# Shaping a nanobody against a DUF1353 protein

The target is a DUF1353 domain-containing protein from Brevundimonas. Its binding site here is a largely hydrophobic helical surface bordered by loops.

Target sequence: MSRFTDATWRETGETRAGRPIVCLTSPLSYDVGFLGSGWAITAPEGFCTDLASIPRLILRTEWGQRLAGQIARSAVVHDRMRTDRRWPKLLGDYVFLEAMGVDGVSRVSRAVAFVAVLLNFNRD

Starting nanobody sequence: QLQLVESGGGLVQAGGSLRLSCTASGSFDVMGWFRQGPGKEREFVAVIFWSSGSTYYVDSVKGRFTISRDNAKNTLYLQMNSLKSEDTAVYYCAAMPPLYGPAFYWGKGTRVTVSS

Predicted starting complex, target first:
């Protein structure tokens, strides 16, 4: 079993700050720490995001665009934690780091993405 | 490998105080406390970012709980004052190792029971 649930989404056709806005058509849930830990981050059906957790700098390269696809559902989890406000920013950044590892993102690639969100104090 | 050992749980009357401890063996960037009440999901309580010392608390415990650390002993504390029955839970220590380490680690938990 995966620590992520399967999820679907659609592009809305709208953008924010040059990023397409996508909305979940089914819930995305992620178990933190281990499967069945009791702490799950859930982005519900209808949750919309511009995936701001994906660093803008990396989207300018072919490598970065492929990485963006690999980290997409981890970025949804991160965006949910950033907007839900039940948790501090840095805790969400560390959950993002773990979730990318669960999706098989390489250590170097996760480090790049993690540092980018760590240094990004603005959401929107 | 990061290992976490909690202690300090017990039975206490409402309005009372209790201090939890968690000793870590290994390297980490952040530590925190979570709790899980009967039939509930694990809930964030408080976190401390080890290098900066910055802390953050869930709203329901602000002003009553204090998270702190002792760098020399590699030990995390949670001072719980003005305890309420809704604070009854198993309290878990959690830690995230450095960037290239494994995922979030959890301790085995220590039970806190607040009687009215």
């Amino acid at each position: 079993m995966s620590r992520f649930t399967d999820a679907t989404w659609r592009e809305t056709g709208e953008t924010r700050a040059g990023r397409p806005i996508v909305c979940l058509t089914s819930p995305l849930s992620y178990d933190v720490g281990f499967l069945g830990s009791g702490w799950a981050i859930t982005a519900p059906e209808g949750f919309c995001t511009d995936l701001a957790s994906i660093p803008r700098l990396i989207l300018r390269t072919e490598w970065g665009q492929r990485l963006a696809g690999q980290i997409a559902r981890s970025a949804v989890v991160h965006d949910r934690m950033r907007t839900d406000r039940r948790w501090p920013k840095l805790l969400g950044d560390y959950v993002f780091l773990e979730a990318m590892g669960v999706d098989g993102v390489s250590r170097v690639s996760r480090a790049v993405a993690f540092v980018a969100v760590l240094l990004n104090f603005n959401r929107d | 490998q990061l290992q976490l050992v909690e202690s300090g749980g017990g039975l206490v009357q409402a309005g009372g105080s209790l201090r939890l401890s968690c000793t870590a063996s290994g390297s980490f960037d952040v530590m925190g406390w979570f709790r899980q009440g009967p039939g509930k999901e694990r809930e964030f309580v408080a976190v401390i970012f080890w290098s900066s010392g910055s802390t953050y608390y869930v709203d329901s415990v602000k002003g009553r709980f204090t998270i702190s650390r002792d760098n020399a002993k590699n030990t995390l504390y949670l001072q719980m004052n003005s305890l309420k029955s809704e604070d009854t839970a198993v309290y878990y220590c959690a830690a995230m190792p450095p960037l290239y380490g494994p995922a979030f680690y959890w301790g085995k938990g220590t039970r806190v029971t607040v009687s009215s």

All structures and outcomes here are computed predictions, and none has been measured. Residues are numbered sequentially along each chain, without an antibody numbering scheme.

At the start, binder D29, V30, F49, M96 and F104 gather around target Y94, while the nanobody's framework meets the target loops carrying W39 and W87. Every swap is made in the binder, on the running best, which is initially the starting design.

## The helical face and its rim

Is the Y56→R + L99→V variant predicted to bind less well than the running best?

No, about as well, and the starting design stays. Binder R56 keeps the tyrosine's contact with target P88 but loses W87. The shorter V99 still touches target A111 and exchanges L97 for F114. With other contacts also shifting, gains and losses may roughly cancel.

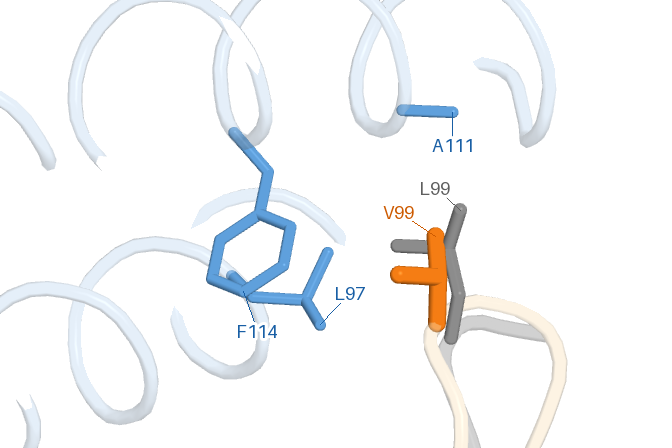
L99→V near target L97, A111 and F114, with the old side chain gray, the new one orange and the target's residues blue. Throughout, dashed lines are the polar contacts of just the one model drawn; some don't hold up in repeat predictions, and the text doesn't count them.

If we make V47→W + Y56→F, do we lose affinity?

Yes, predicted affinity falls. Binder V47 only grazes target P88, and binder Y56 rests against target W87 and P88. The variant cannot be placed reliably, so its contacts are unknown. A bulky tryptophan may crowd this loop, though the missing tyrosine hydroxyl could also matter.

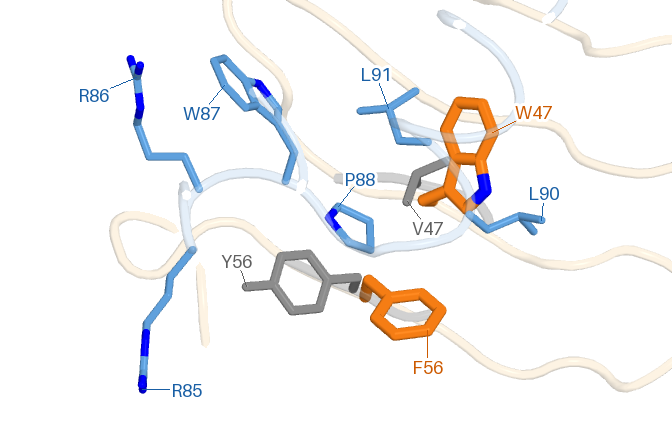
V47→W + Y56→F beside target W87, P88, L90 and L91.

Should the D29→I + L99→Y design bind worse than the running best?

Yes, it is expected to bind far worse, and no dependable complex emerges. Isoleucine cannot supply the side-chain hydrogen bond that binder D29 makes to target Y94. Tyrosine may also be too large for the leucine's place against target L97 and A111.

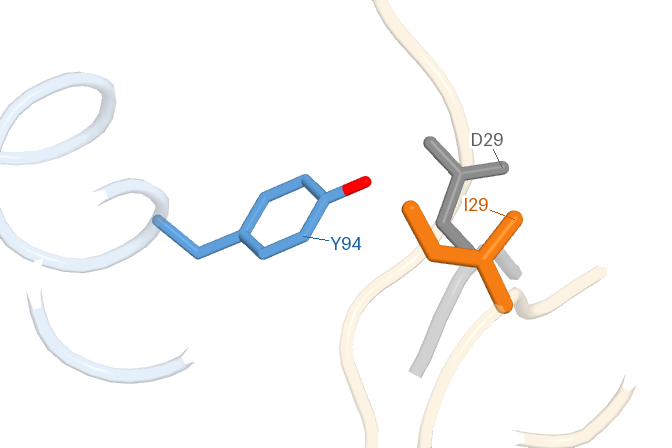
D29→I next to target Y94.

Would the V30→F + Y100→W variant bind less well than the running best?

No, it is predicted to bind about as well, and neither swap is kept. Binder F30 retains the valine's contact with target Y94 and also reaches L91, while binder W100 lies against target R107 as the tyrosine does. Both positions seem to accept a large ring.

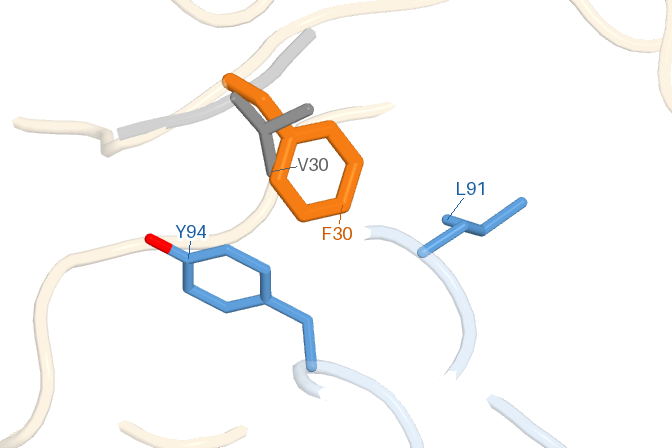
V30→F beside target L91 and Y94.

What's the verdict on V30→I + Y56→I?

Unfavourable, with far weaker predicted binding and an uncertain arrangement of the two chains. Isoleucine adds only one carbon to binder V30, beside target Y94. Removing the flat ring of binder Y56 from target W87 and P88 is the larger change, but neither swap is tested alone.

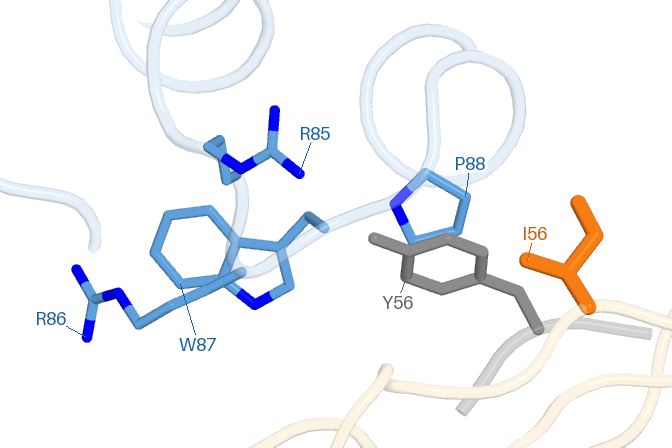
Y56→I near target R85, R86, W87 and P88.

Does the L99→S variant bind less well than the running best?

Yes, it is modelled as binding less well. Binder L99 sits against target L97 and A111, whereas serine finds no lasting partner. Binder R42 also loses its packing against target G38. The likely cost is giving up hydrophobic contact with nothing gained in its place.

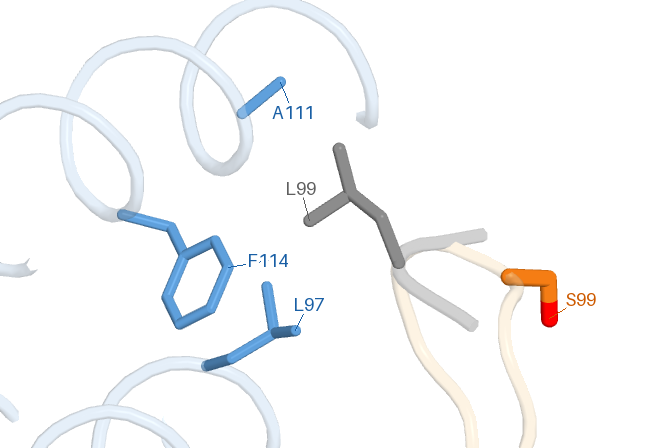
L99→S beside target L97, A111 and F114.

## Around target Y94 and E98

If we make D29→F + Y100→L, do we lose affinity?

Yes, computed affinity falls. Binder F29 still leans on target Y94 but lacks the aspartate's hydrogen bond. Binder L100 only brushes target R107, where the tyrosine lies against it. Either loss could contribute.

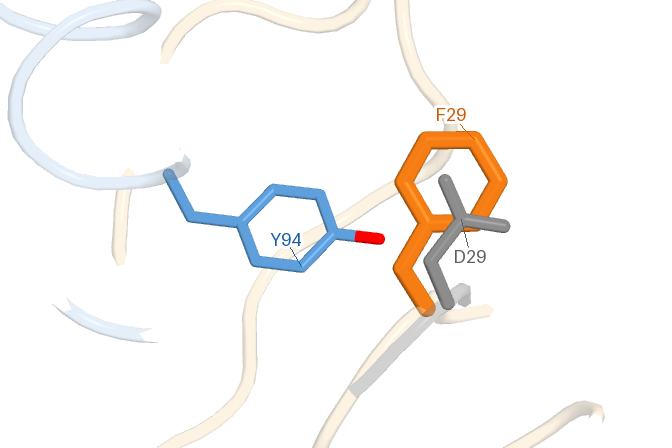
D29→F next to target Y94.

In deciding what to keep, should we expect D29→M + F104→W to bind worse than the running best?

Yes, far worse, with no trustworthy placement. Binder F104 nestles among target V32, L91, Y94, V95 and E98, and its backbone hydrogen-bonds to E98. Tryptophan may overfill that space, while methionine cannot replace the aspartate's hydrogen bond to target Y94.

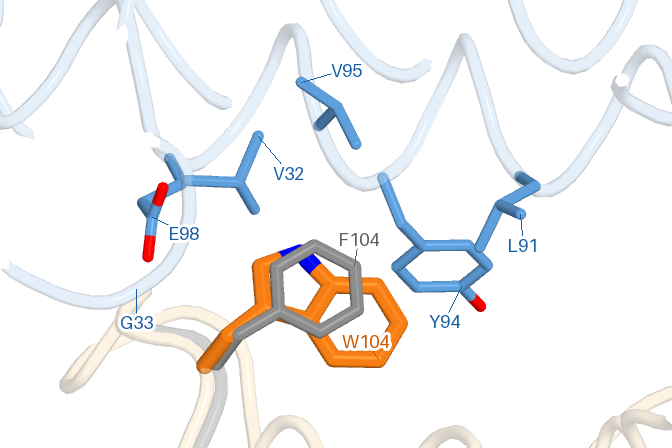
F104→W among target V32, L91, Y94, V95 and E98.

Would the Y100→F + F104→H variant bind less well than the running best?

Yes, it is predicted to bind far less well, and its contacts are uncertain. Binder Y100, beside target R107, loses just a hydroxyl. Histidine is smaller and more polar than phenylalanine, so it may be a poor match for the mostly hydrophobic surroundings of binder position 104.

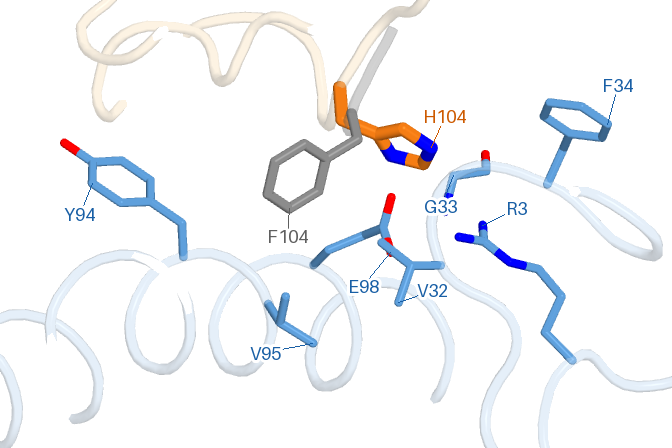
F104→H near target V32, Y94, V95 and E98, with the variant laid onto the earlier design's pose.

What's the verdict on D29→I + Y56→M?

Unfavourable: modelled binding is far weaker, and no reliable pose results. The swaps remove both the carboxylate that bonds to target Y94 and the ring that meets target W87 and P88. Hydrophobic side chains alone appear unable to stand in for that pair.

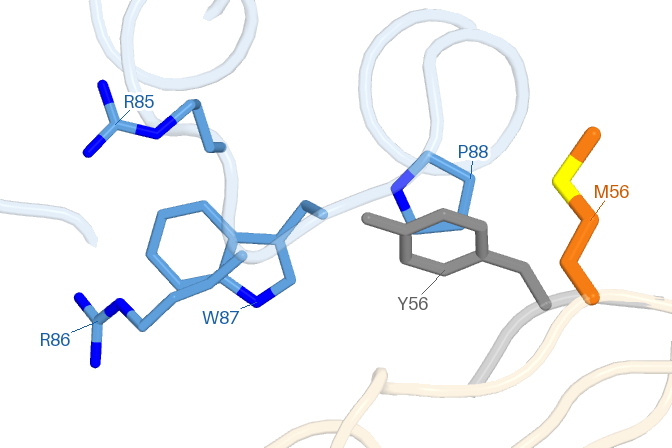
Y56→M near target R85, R86, W87 and P88.

Does the A103→E + F104→W variant bind less well than the running best?

Yes, its predicted binding is weaker. Binder A103 grazes target E98, but glutamate holds no steady contact, perhaps because like charges repel. Binder W104 touches target G33 and hydrogen-bonds to E98, yet loses the phenylalanine's broad packing. Framework contacts with target G38, W39 and W87 also thin out.

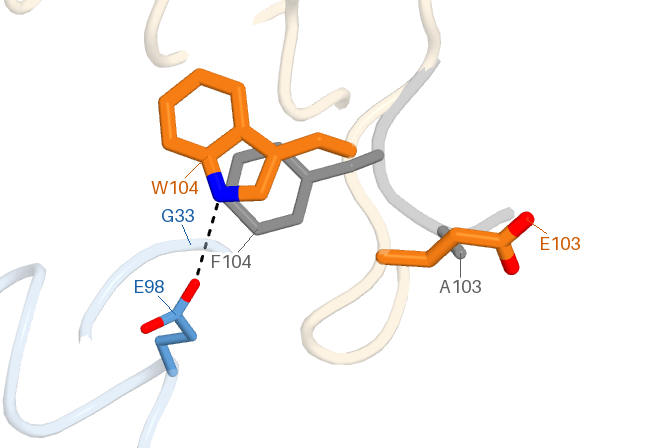
A103→E + F104→W near target G33 and E98, with the old binder laid onto the new pose.

If we make V30→L, do we lose affinity?

No, we gain predicted affinity, and this design becomes the running best. Valine and leucine both rest on target Y94, so the contacts alone do not explain the gain. The longer leucine may fit the ring more closely.

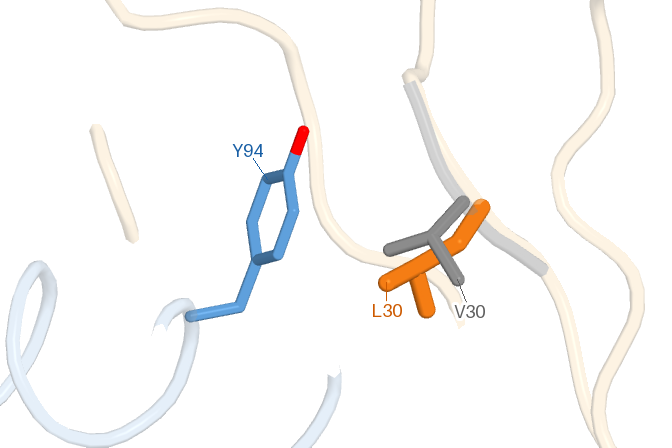
V30→L next to target Y94.

## The binder loop along target L97 and E98

Should the F28→A + L99→G design bind worse than the running best?

No, it is expected to bind better, and both swaps are carried forward. Binder position 28 has no steady target contact before or after. Binder L99 meets target L97 and F114, while glycine only skims L97. However, neighbouring binder Y100 now packs against target L97 and A111, and its backbone hydrogen-bonds to R110.

Glycine's flexibility may let the loop settle in a way that serine does not, although F28→A could share the credit.

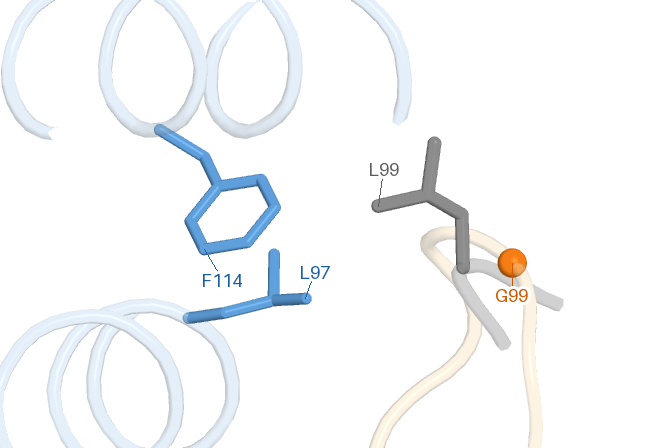
L99→G beside target L97 and F114.

Would the D29→W + F104→Y variant bind less well than the running best?

Yes, far less well in the prediction, which yields no dependable complex. Tryptophan replaces the small acidic partner of target Y94 with a bulky ring. Tyrosine adds a hydroxyl that may be hard to accommodate among target V32, L91 and V95.

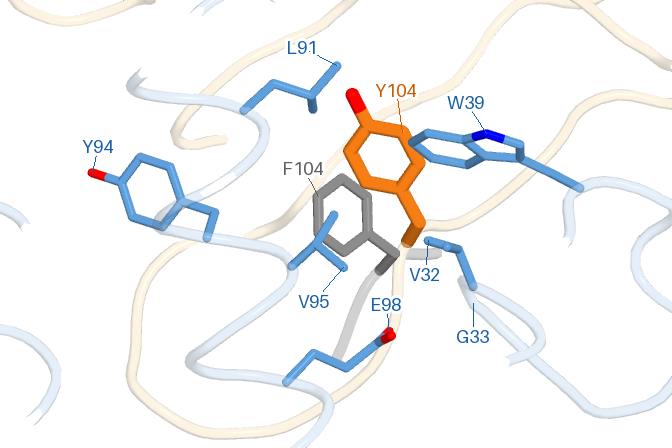
F104→Y among target V32, W39, L91, Y94, V95 and E98.

What's the verdict on M96→Y + Y100→V?

Neutral. Computed binding is about unchanged, and neither swap is kept. Binder Y96 retains the methionine's contacts with target Y94, L97 and E98, adding a hydrogen bond to the E98 backbone. Binder V100 trades target F114 for R107 but keeps L97, A111 and the bond to R110, which uses the binder's backbone and so needs no ring.

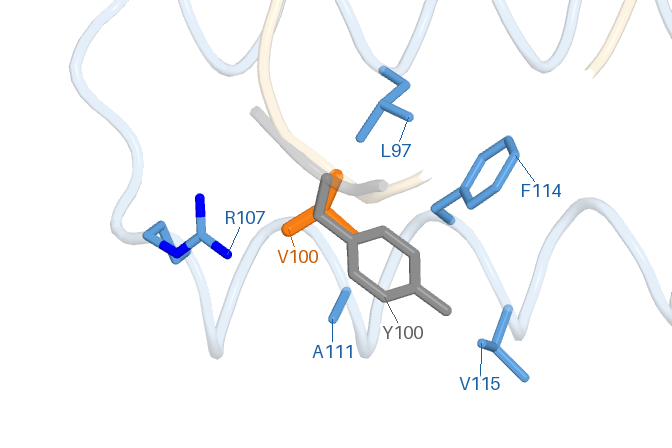
Y100→V near target L97, R107, A111 and F114.

Does the D29→L + F104→H variant bind less well than the running best?

Yes, it is predicted to bind far less well, and cannot be positioned with confidence. Leucine's side chain offers target Y94 no hydrogen bond, and histidine probably fills the phenylalanine's hydrophobic niche poorly. Their separate costs are unknown.

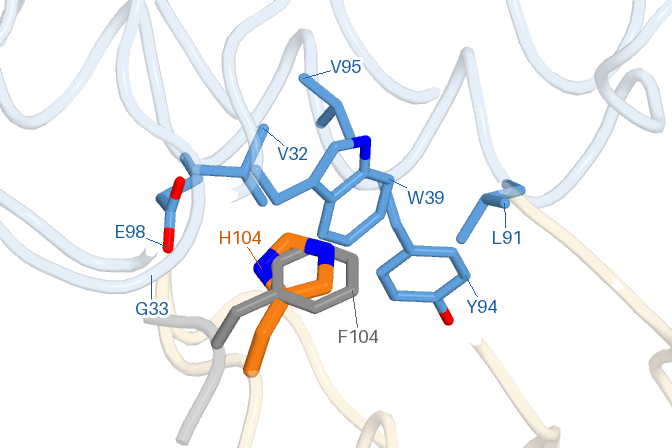
F104→H among target V32, W39, L91, Y94, V95 and E98.

## Around target L90 and Y94

If we make F49→R + A103→R, do we lose affinity?

No, predicted affinity rises, and both swaps join the running best. Binder R49 keeps the phenylalanine's contact with target L90 and hydrogen-bonds to Y94 instead of packing against it. Where alanine grazes target E98, binder R103 lies along it and hydrogen-bonds to the backbone of target G33.

Binder L30 and Y56 also reach target L90, and binder F34 reaches target L91, though binder R42 loses its backbone bond to target G38. Arginine's long stem and polar tip seem to suit these mixed surfaces, but either swap could drive the gain.

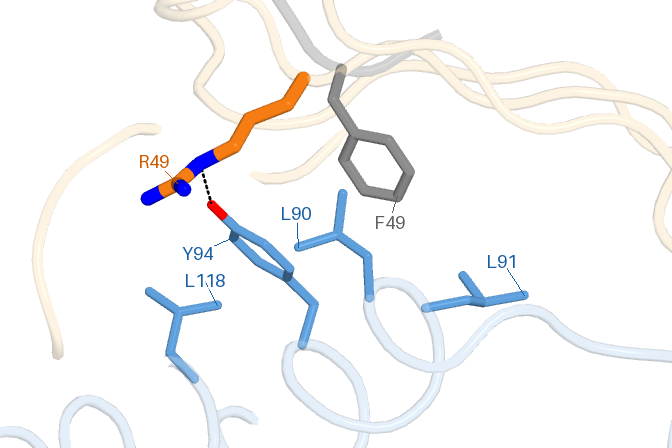
F49→R near target L90, L91, Y94 and L118.

Should the L30→D + P102→L design bind worse than the running best?

Yes, it is expected to bind worse. Binder D30 hydrogen-bonds to target Y94 but gives up the leucine's contact with L90, and binder D29 loses its hold on Y94. The adjacent aspartates may compete or repel. Binder P102 skims target E98, whereas leucine meets R107. That and other new contacts apparently fail to compensate.

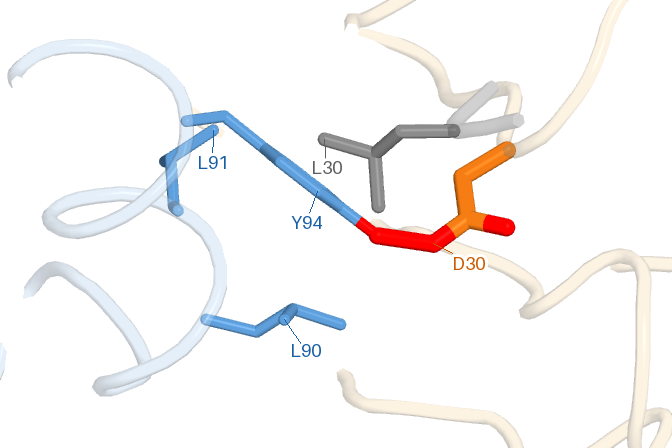
L30→D near target L90, L91 and Y94.

## The whole interface

The best design overall carries F28→A + V30→L + F49→R + L99→G + A103→R. It is predicted to bind far better than the starting design, with a confidently modelled interface.

Final nanobody sequence: QLQLVESGGGLVQAGGSLRLSCTASGSADLMGWFRQGPGKEREFVAVIRWSSGSTYYVDSVKGRFTISRDNAKNTLYLQMNSLKSEDTAVYYCAAMPPGYGPRFYWGKGTRVTVSS

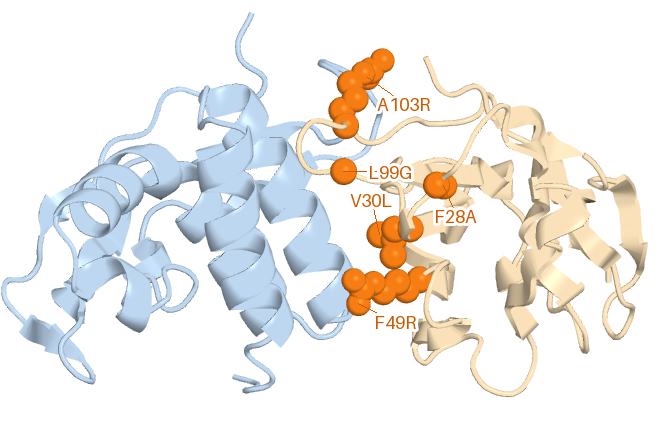
The final complex, with the target pale blue, the binder pale orange and the side chains that differ from the start as orange spheres.

The predictions favour a binder built around target Y94. Phenylalanine at binder 104 fills the hydrophobic niche beside it, aspartate at 29 supplies a hydrogen bond, and leucine at 30 covers both Y94 and L90 of the target. Every design that replaces binder D29 or F104 fares worse, although each also carries a second swap.

Around this centre, they favour arginines at binder 49 and 103, which combine packing with hydrogen bonds. Glycine at binder 99, tested with alanine at 28, appears to let binder Y100 lie against the target's helices, while binder 96 and 100 tolerate some variation. Aromatic binder residues F34, F44, Y56 and W106 meet the bordering loops.

They argue against serine at binder 99, a second aspartate at 30, glutamate at 103 near target E98, a larger or more polar ring at 104, tryptophan at 47, and purely hydrophobic replacements for Y56. Of these, only the serine is tested alone.